# Design review: a minibinder for a Sphingomonadaceae PqqD family protein

Target, a PqqD family protein: MTNKFQRADGVFDAPLYEATVLLSVETSRYHELNDVGARVWALLDVPKSSDELVAILAAEFEVTPEDCRADIDMFLASLRHRKLIREL

Starting minibinder: RRRRRRRRRGGGGDDGNPLSVRDFEPDPNNPLKMRLMKRVIERAVRKLLKKKNLDPDLRKELEKAAKKFRADPGDEDLRQDLLRVIKKVWRALQ

Predicted complex (target, then binder):
């Protein structure tokens, strides 16, 4: 089964124009997502695998999955390092 | 060129911008960071206060801390106290 990611518990979000700001209650830290990052965050309202995210974003931005996979995987690793998401 | 790029006003050449997550800390000398901090804290307070199963004493504690914070959002002690109460309330609702 492909591993899925979901938003960590205790993370509050608020939109700021085209971006999203996050507050992690557990860490008491703030984070800002740019517009594409905010789109990924929105898609994670339901657990999704990296493959699912790549397919959705590649279609939305009309690029090949190969072109965006590394960026998406790196971003997910960044969110996971910050404890904003967890792997199921 | 077969397809329209998703360019918007401003046209800064950032179509398909790299994915970004950035840490920040509130900075009284940076109005944007203060606005970001205030916005997400207020969103958290509103969501927690909407919970029907919130203990009345915790509700009062959160409202009091939030009121103090709103009166002086640049005061780090008030912000930290509000964050502490937010965490306390959130854990009680789990």
């Amino acid at each position: 089964m492909t591993n899925k990611f979901q938003r960590a518990d205790g993370v509050f979000d608020a939109p700021l124009y085209e971006a999203t700001v996050l507050l992690s209650v557990e860490t008491s830290r703030y984070h800002e997502l740019n517009d594409v990052g905010a789109r990924v965050w929105a898609l994670l309202d339901v657990p999704k695998s990296s493959d699912e995210l790549v397919a959705i974003l590649a279609a939305e931005f009309e690029v090949t999955p190969e072109d965006c996979r590394a960026d998406i995987d790196m971003f997910l690793a960044s969110l996971r390092h910050r404890k904003l998401i967890r792997e199921l | 060129r077969r397809r329209r790029r998703r360019r918007r006003r401003g046209g800064g050449g950032d179509d398909g911008n790299p994915l970004s997550v950035r840490d920040f800390e509130p900075d009284p000398n940076n109005p944007l960071k203060m606005r970001l901090m205030k916005r997400v804290i207020e969103r958290a307070v509103r969501k927690l206060l909407k919970k029907k199963n919130l203990d009345p004493d915790l509700r009062k504690e959160l409202e009091k801390a939030a009121k103090k914070f709103r009166a002086d959002p640049g005061d780090e002690d008030l912000r930290q106290d509000l964050l502490r109460v937010i965490k306390k309330v959130w854990r009680a609702l789990q």

Every structure and change in binding described here is computed, not measured.

## The binder's strand and the loop before it

The first mutant is V21H + D23S. Binder V21 sits among target L33, F75, S78, L79 and R82, while D23 hydrogen-bonds to target H31 and forms a salt bridge with R82. The pair makes for a worse predicted binder, so the starting sequence remains the working design. Histidine adds a hydrogen bond to target S78; serine keeps the bond to H31 but loses the salt bridge. Either that loss or a polar ring in a largely nonpolar pocket could be responsible.

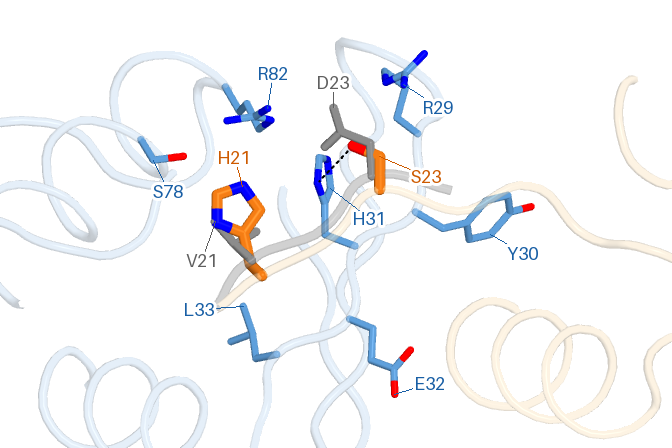
V21H + D23S beside target H31, L33, S78 and R82, with old side chains gray, new ones orange and target residues blue. These views use one predicted model apiece and draw its polar contacts as dashes; some don't hold up in repeat predictions, and the text doesn't count them.

L19F + M37Y changes a loop leucine touching target V36, D71, I72 and F75, and a first-helix methionine on target Y30. Following these edits, predicted binding is weaker, and both are dropped. Phenylalanine additionally reaches target V40, L57 and F61, and tyrosine stays on Y30. The contacts do not explain the decline, though the rings may be awkward to accommodate.

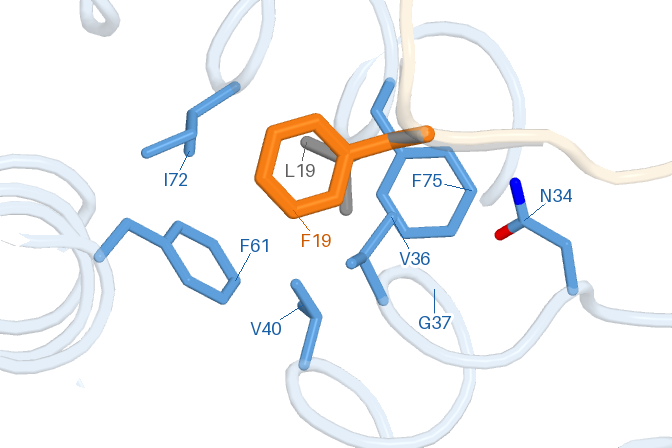
L19F with target V36, V40, F61, I72 and F75.

In N17W + R22D, the asparagine only grazes target D35 and V36, and the arginine pairs its backbone with target E32. As a variant of the working design, this is predicted to be about equally effective and is not kept. Tryptophan lies against target V36, F61, V63 and C68 and hydrogen-bonds to D71, while aspartate preserves the backbone pairing. The added surface may contribute little, or the charge reversal may offset it.

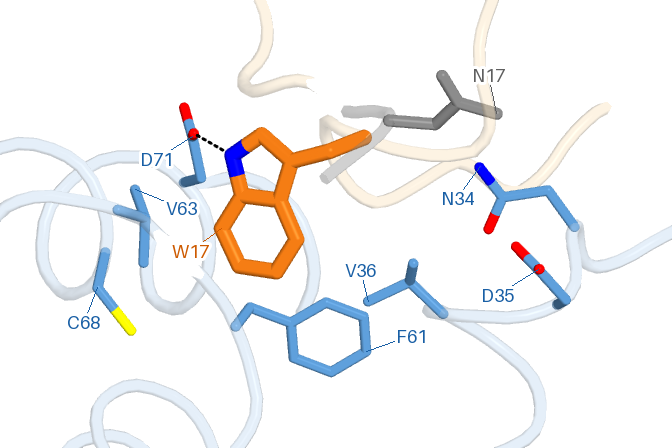
N17W with target V36, F61, V63, C68 and D71.

V21Q + W90N replaces the pocket valine and a third-helix tryptophan covering target D9, G10, V25 and E26. Against the target, this makes for a worse modelled binder and is discarded. Glutamine hydrogen-bonds to target H31, S78 and R82 but leaves F75, and asparagine scarcely reaches the target. Both polar replacements of binder V21 suggest that hydrogen bonds substitute poorly for nonpolar fit, although neither is tested alone.

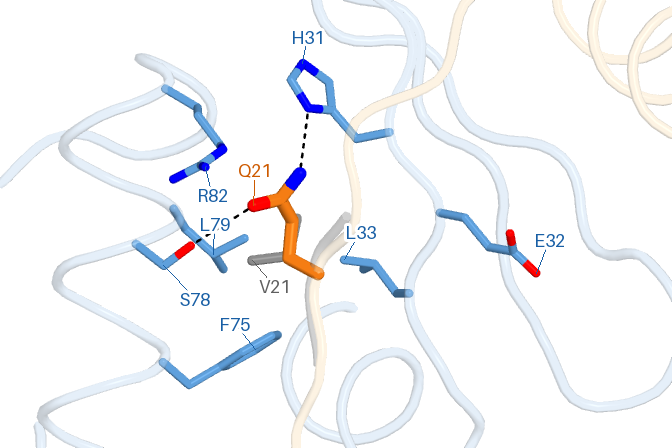
V21Q with target H31, F75, S78 and R82.

N17Q + L19P edits the loosely engaged asparagine and the leucine on target V36, D71, I72 and F75. Following the change, the binder is predicted to bind more strongly, and it becomes the working design. Glutamine remains peripheral, proline keeps the leucine's partners except target I72, and binder P18 now meets target D71. Consecutive prolines may stiffen the loop in a useful shape, but the edits' contributions are not separated.

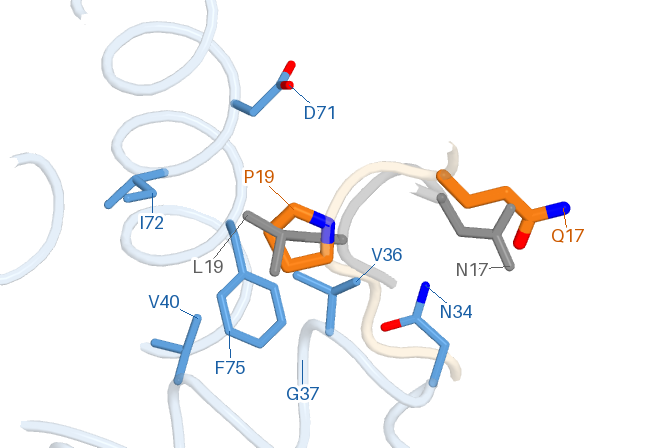
N17Q + L19P with target N34, V36, D71 and F75.

## The helices and neighbouring loops

S20N + A44V alters a strand serine hydrogen-bonded to target N34 and a helix alanine on target F12. This variant is an equally effective binder by prediction, and the working design stands. Asparagine retains the backbone bonds but trades the side-chain bond for packing. Valine stays on target F12 while binder L48 leaves it, perhaps an even exchange.

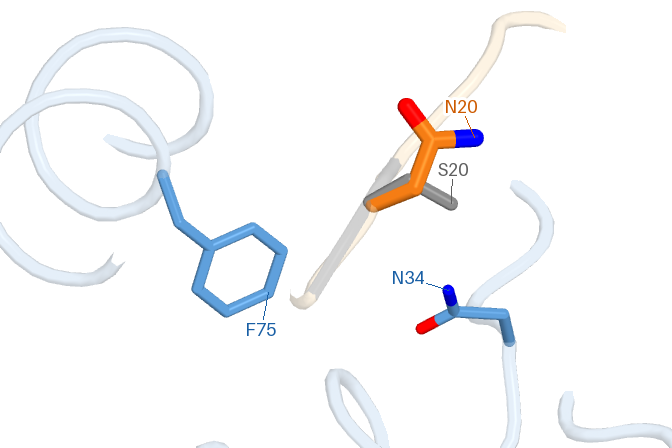
S20N with target N34 and F75.

In L36K + R79H, the first-helix leucine rests on target L16 and V21, and the third-helix arginine brushes target Y30. These edits make for a better predicted binder and both enter the working design. Lysine preserves the packing and adds a salt bridge to target E32, while histidine lies against target Y30 and hydrogen-bonds to it. Either could help: lysine offers a nonpolar stem with a charged tip, and histidine a ring with a polar edge.

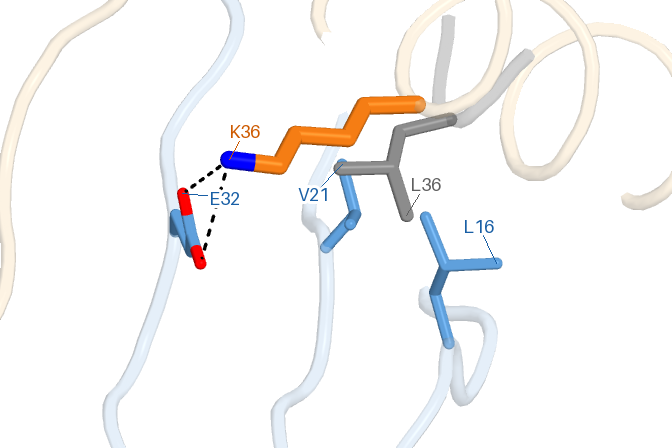
L36K with target L16, V21 and E32.

R6Q + P19A changes an arginine salt-bridged to target E62 and the proline on target V36, D71 and F75. Afterwards, the binder is expected to bind about as strongly as before; neither edit is retained. Glutamine has no lasting contact, and alanine keeps only target V36 and F75. Neither that salt bridge nor the proline's rigidity appears essential.

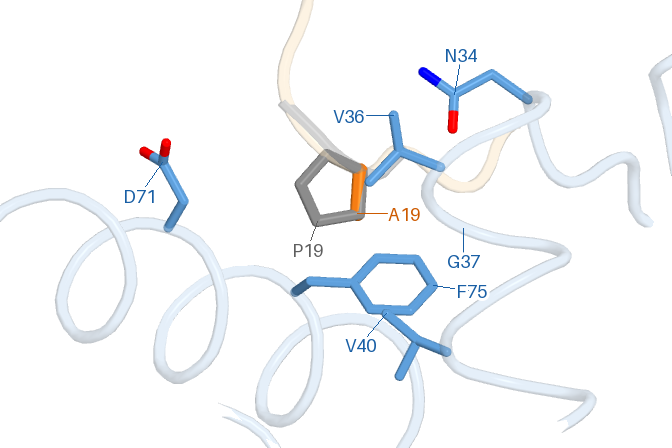
P19A with target V36, D71 and F75.

K47H + R91Y replaces a lysine lying on target F12 and an arginine salt-bridged to target E26. The mutant is computed to be about as effective as the working design, which stays. Histidine still meets target F12, while tyrosine only skims V25 and E26. Binder W90 shifts from target E26 to F12, possibly compensating for the lost charge pair.

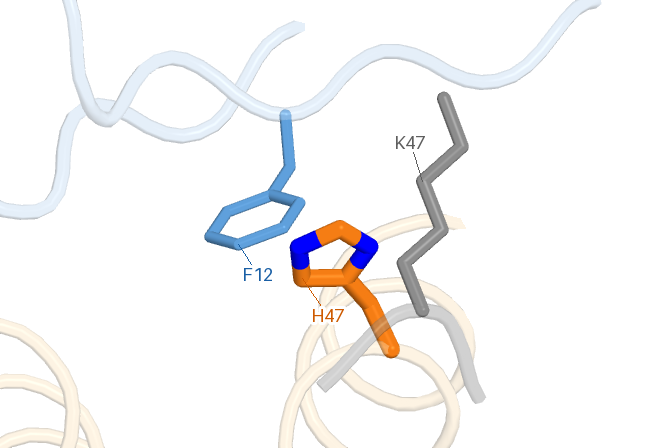
K47H with target F12.

G13A + F24L edits a glycine near target E18 and D35, and a phenylalanine against target V21, Y30 and H31. This makes for an essentially unchanged binder in the prediction and is set aside. Alanine finds no stable partner. Leucine exchanges target V21 for E32 and keeps the backbone bond to Y30, suggesting that an aromatic ring is optional here.

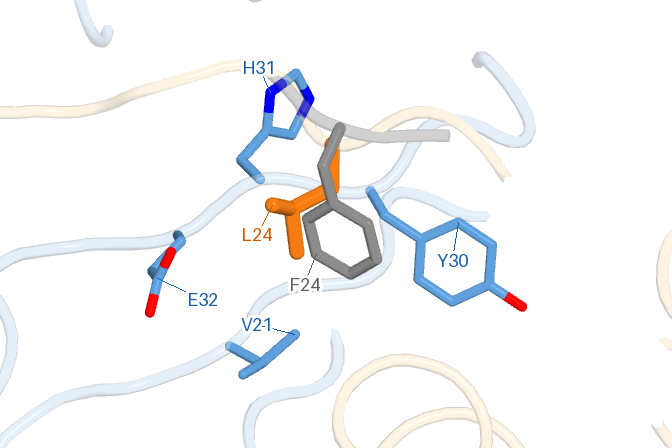
F24L with target V21, Y30, H31 and E32.

K36N + H79A replaces the lysine paired with target E32 and the histidine bonded to target Y30. Following these edits, the binder is predicted to bind more weakly, so K36 and H79 remain. Asparagine touches target L16 and V21 without the salt bridge, and alanine loses Y30. This supports a role for at least one of the removed interactions without showing which.

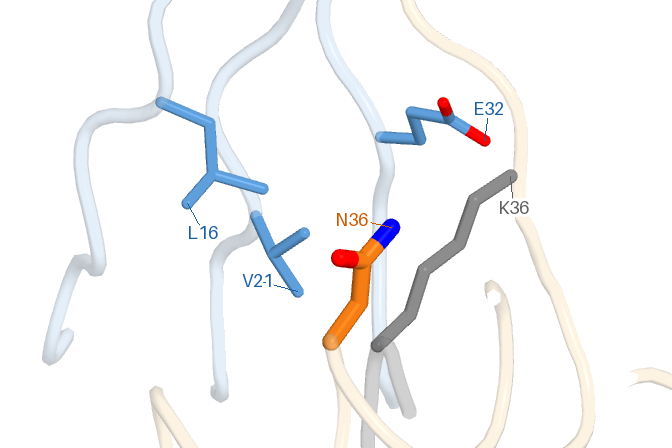
K36N with target L16, V21 and E32.

In R9K + P18Y, the arginine has no regular partner, while the proline touches target D71 and bonds through its backbone to N34. As a variant, it is predicted to match the working design and is not adopted. Lysine remains unengaged and tyrosine reproduces the proline's contacts, so the larger ring seems to add little.

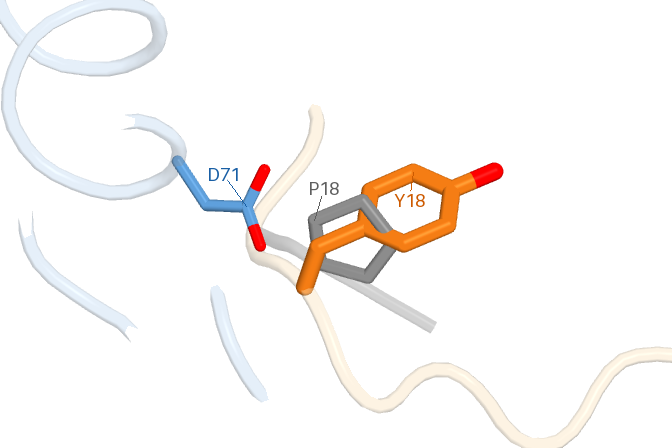
P18Y with target D71.

## The first helix and the N34 strand pairing

G13A + V40P changes the peripheral glycine and a helix valine surrounded by target F12, D13, A14, V21, L22, L23 and Y30. Against the target, it makes for a worse computed binder and is dropped. Alanine is again unengaged, and proline loses target F12, D13 and L22. Since G13A was tolerated alongside F24L, proline is the likelier cause, plausibly by thinning the packing and disturbing the helix.

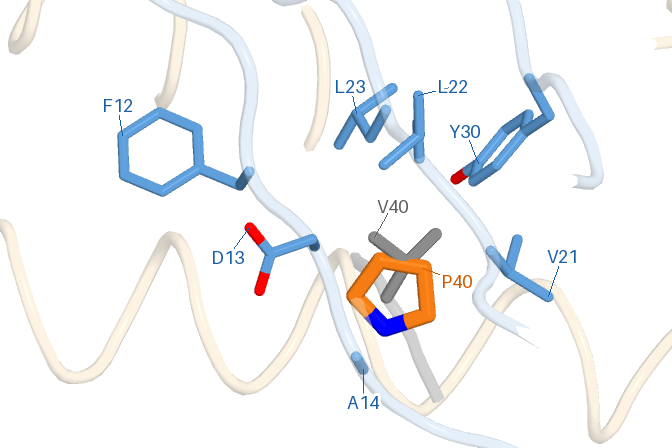
V40P with target F12, A14, V21, L23 and Y30.

G13H + I41V edits the same glycine and an isoleucine on target L23. With both in place, modelled binding is about as strong as before, and the working design stands. Histidine reaches target E18, and valine meets target Y30 instead of L23, apparently minor changes.

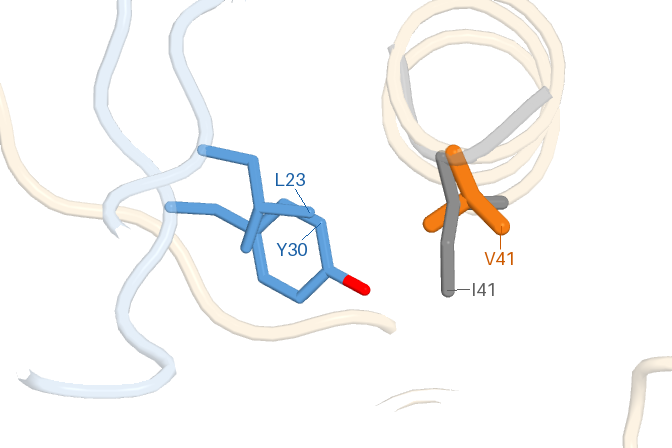
I41V with target L23 and Y30.

S20N + I41M revisits the serine bonded to target N34 and the isoleucine on target L23. This variant is a comparably effective binder by prediction and is not carried forward. The backbone bonds to target N34 survive, while methionine hardly engages L23 or Y30, suggesting that binder position 41 contributes little directly.

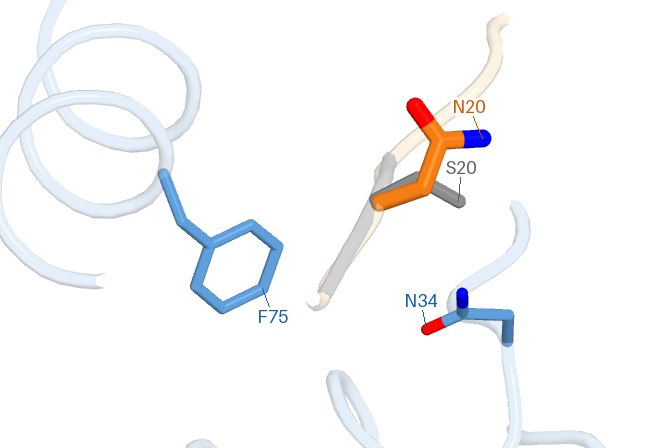
S20N beside target N34 and F75.

In R43F + L48Y, the arginine touches target A14 and hydrogen-bonds to the backbone of D13, and the leucine meets target F12. The pair makes for a binder of similar predicted strength and is left out. Both new rings settle on target F12, perhaps making up for the arginine's lost contacts.

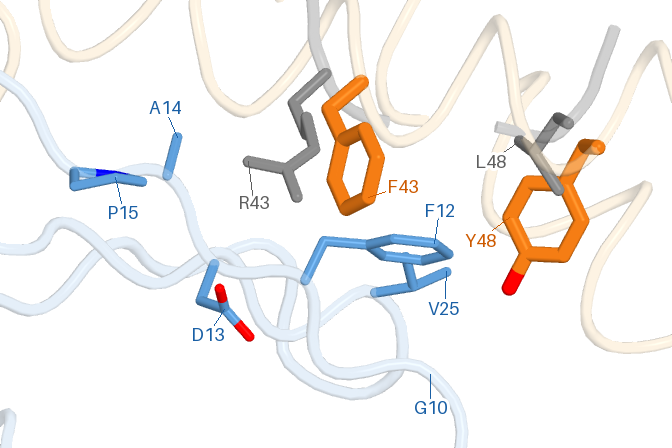
R43F + L48Y with target F12, D13 and A14.

P19L + R43A restores leucine where proline touches target V36, D71 and F75, and shortens the arginine at target D13 and A14. Following this, predicted binding is about the same, and neither edit is kept. Leucine regains target I72, binder P18 leaves target D71, and alanine makes only glancing contact. Unless the edits cancel, proline alone is unlikely to explain the gain from N17Q + L19P.

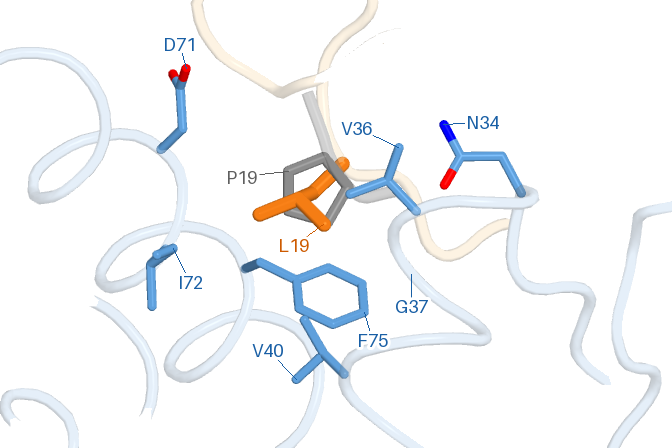
P19L with target V36, D71, I72 and F75.

## The whole interface

The best design carries N17Q + L19P + L36K + R79H. It is predicted to bind far better than the start, with a confidently modelled interface.

Final sequence: RRRRRRRRRGGGGDDGQPPSVRDFEPDPNNPLKMRKMKRVIERAVRKLLKKKNLDPDLRKELEKAAKKFRADPGDEDLHQDLLRVIKKVWRALQ

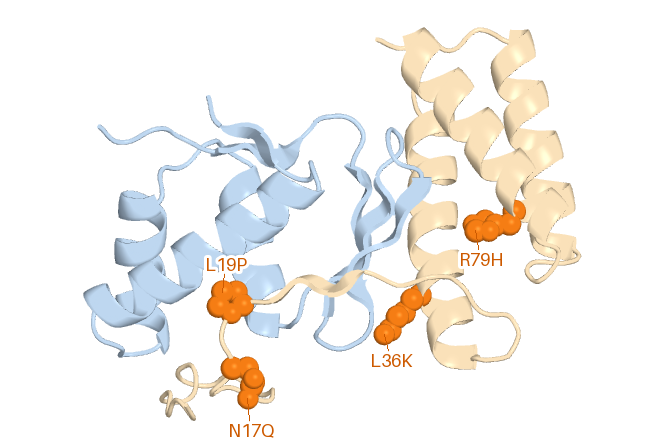
The final complex, with the target pale blue, the binder pale orange and side chains that differ from the start as orange spheres.

The predictions favor a binder whose backbone at positions 20, 22 and 24 pairs with target N34, E32 and Y30, with latitude in those side chains. They favor compact nonpolar residues at binder 21 and 40, an acid at 23 facing target R82, lysine at 36 facing target E32, and histidine at 79 against target Y30. Binder Q17 with P19 is worth keeping, as may be the large ring of W90. Each preference is inferred from paired edits.

They argue against polar residues at binder 21, proline at 40, shortening 36 and 79 together, and aromatics at 19 and 37 together. Extra aromatic contact around target F12 brings no predicted gain, and the salt bridges to target E26 and E62 appear dispensable.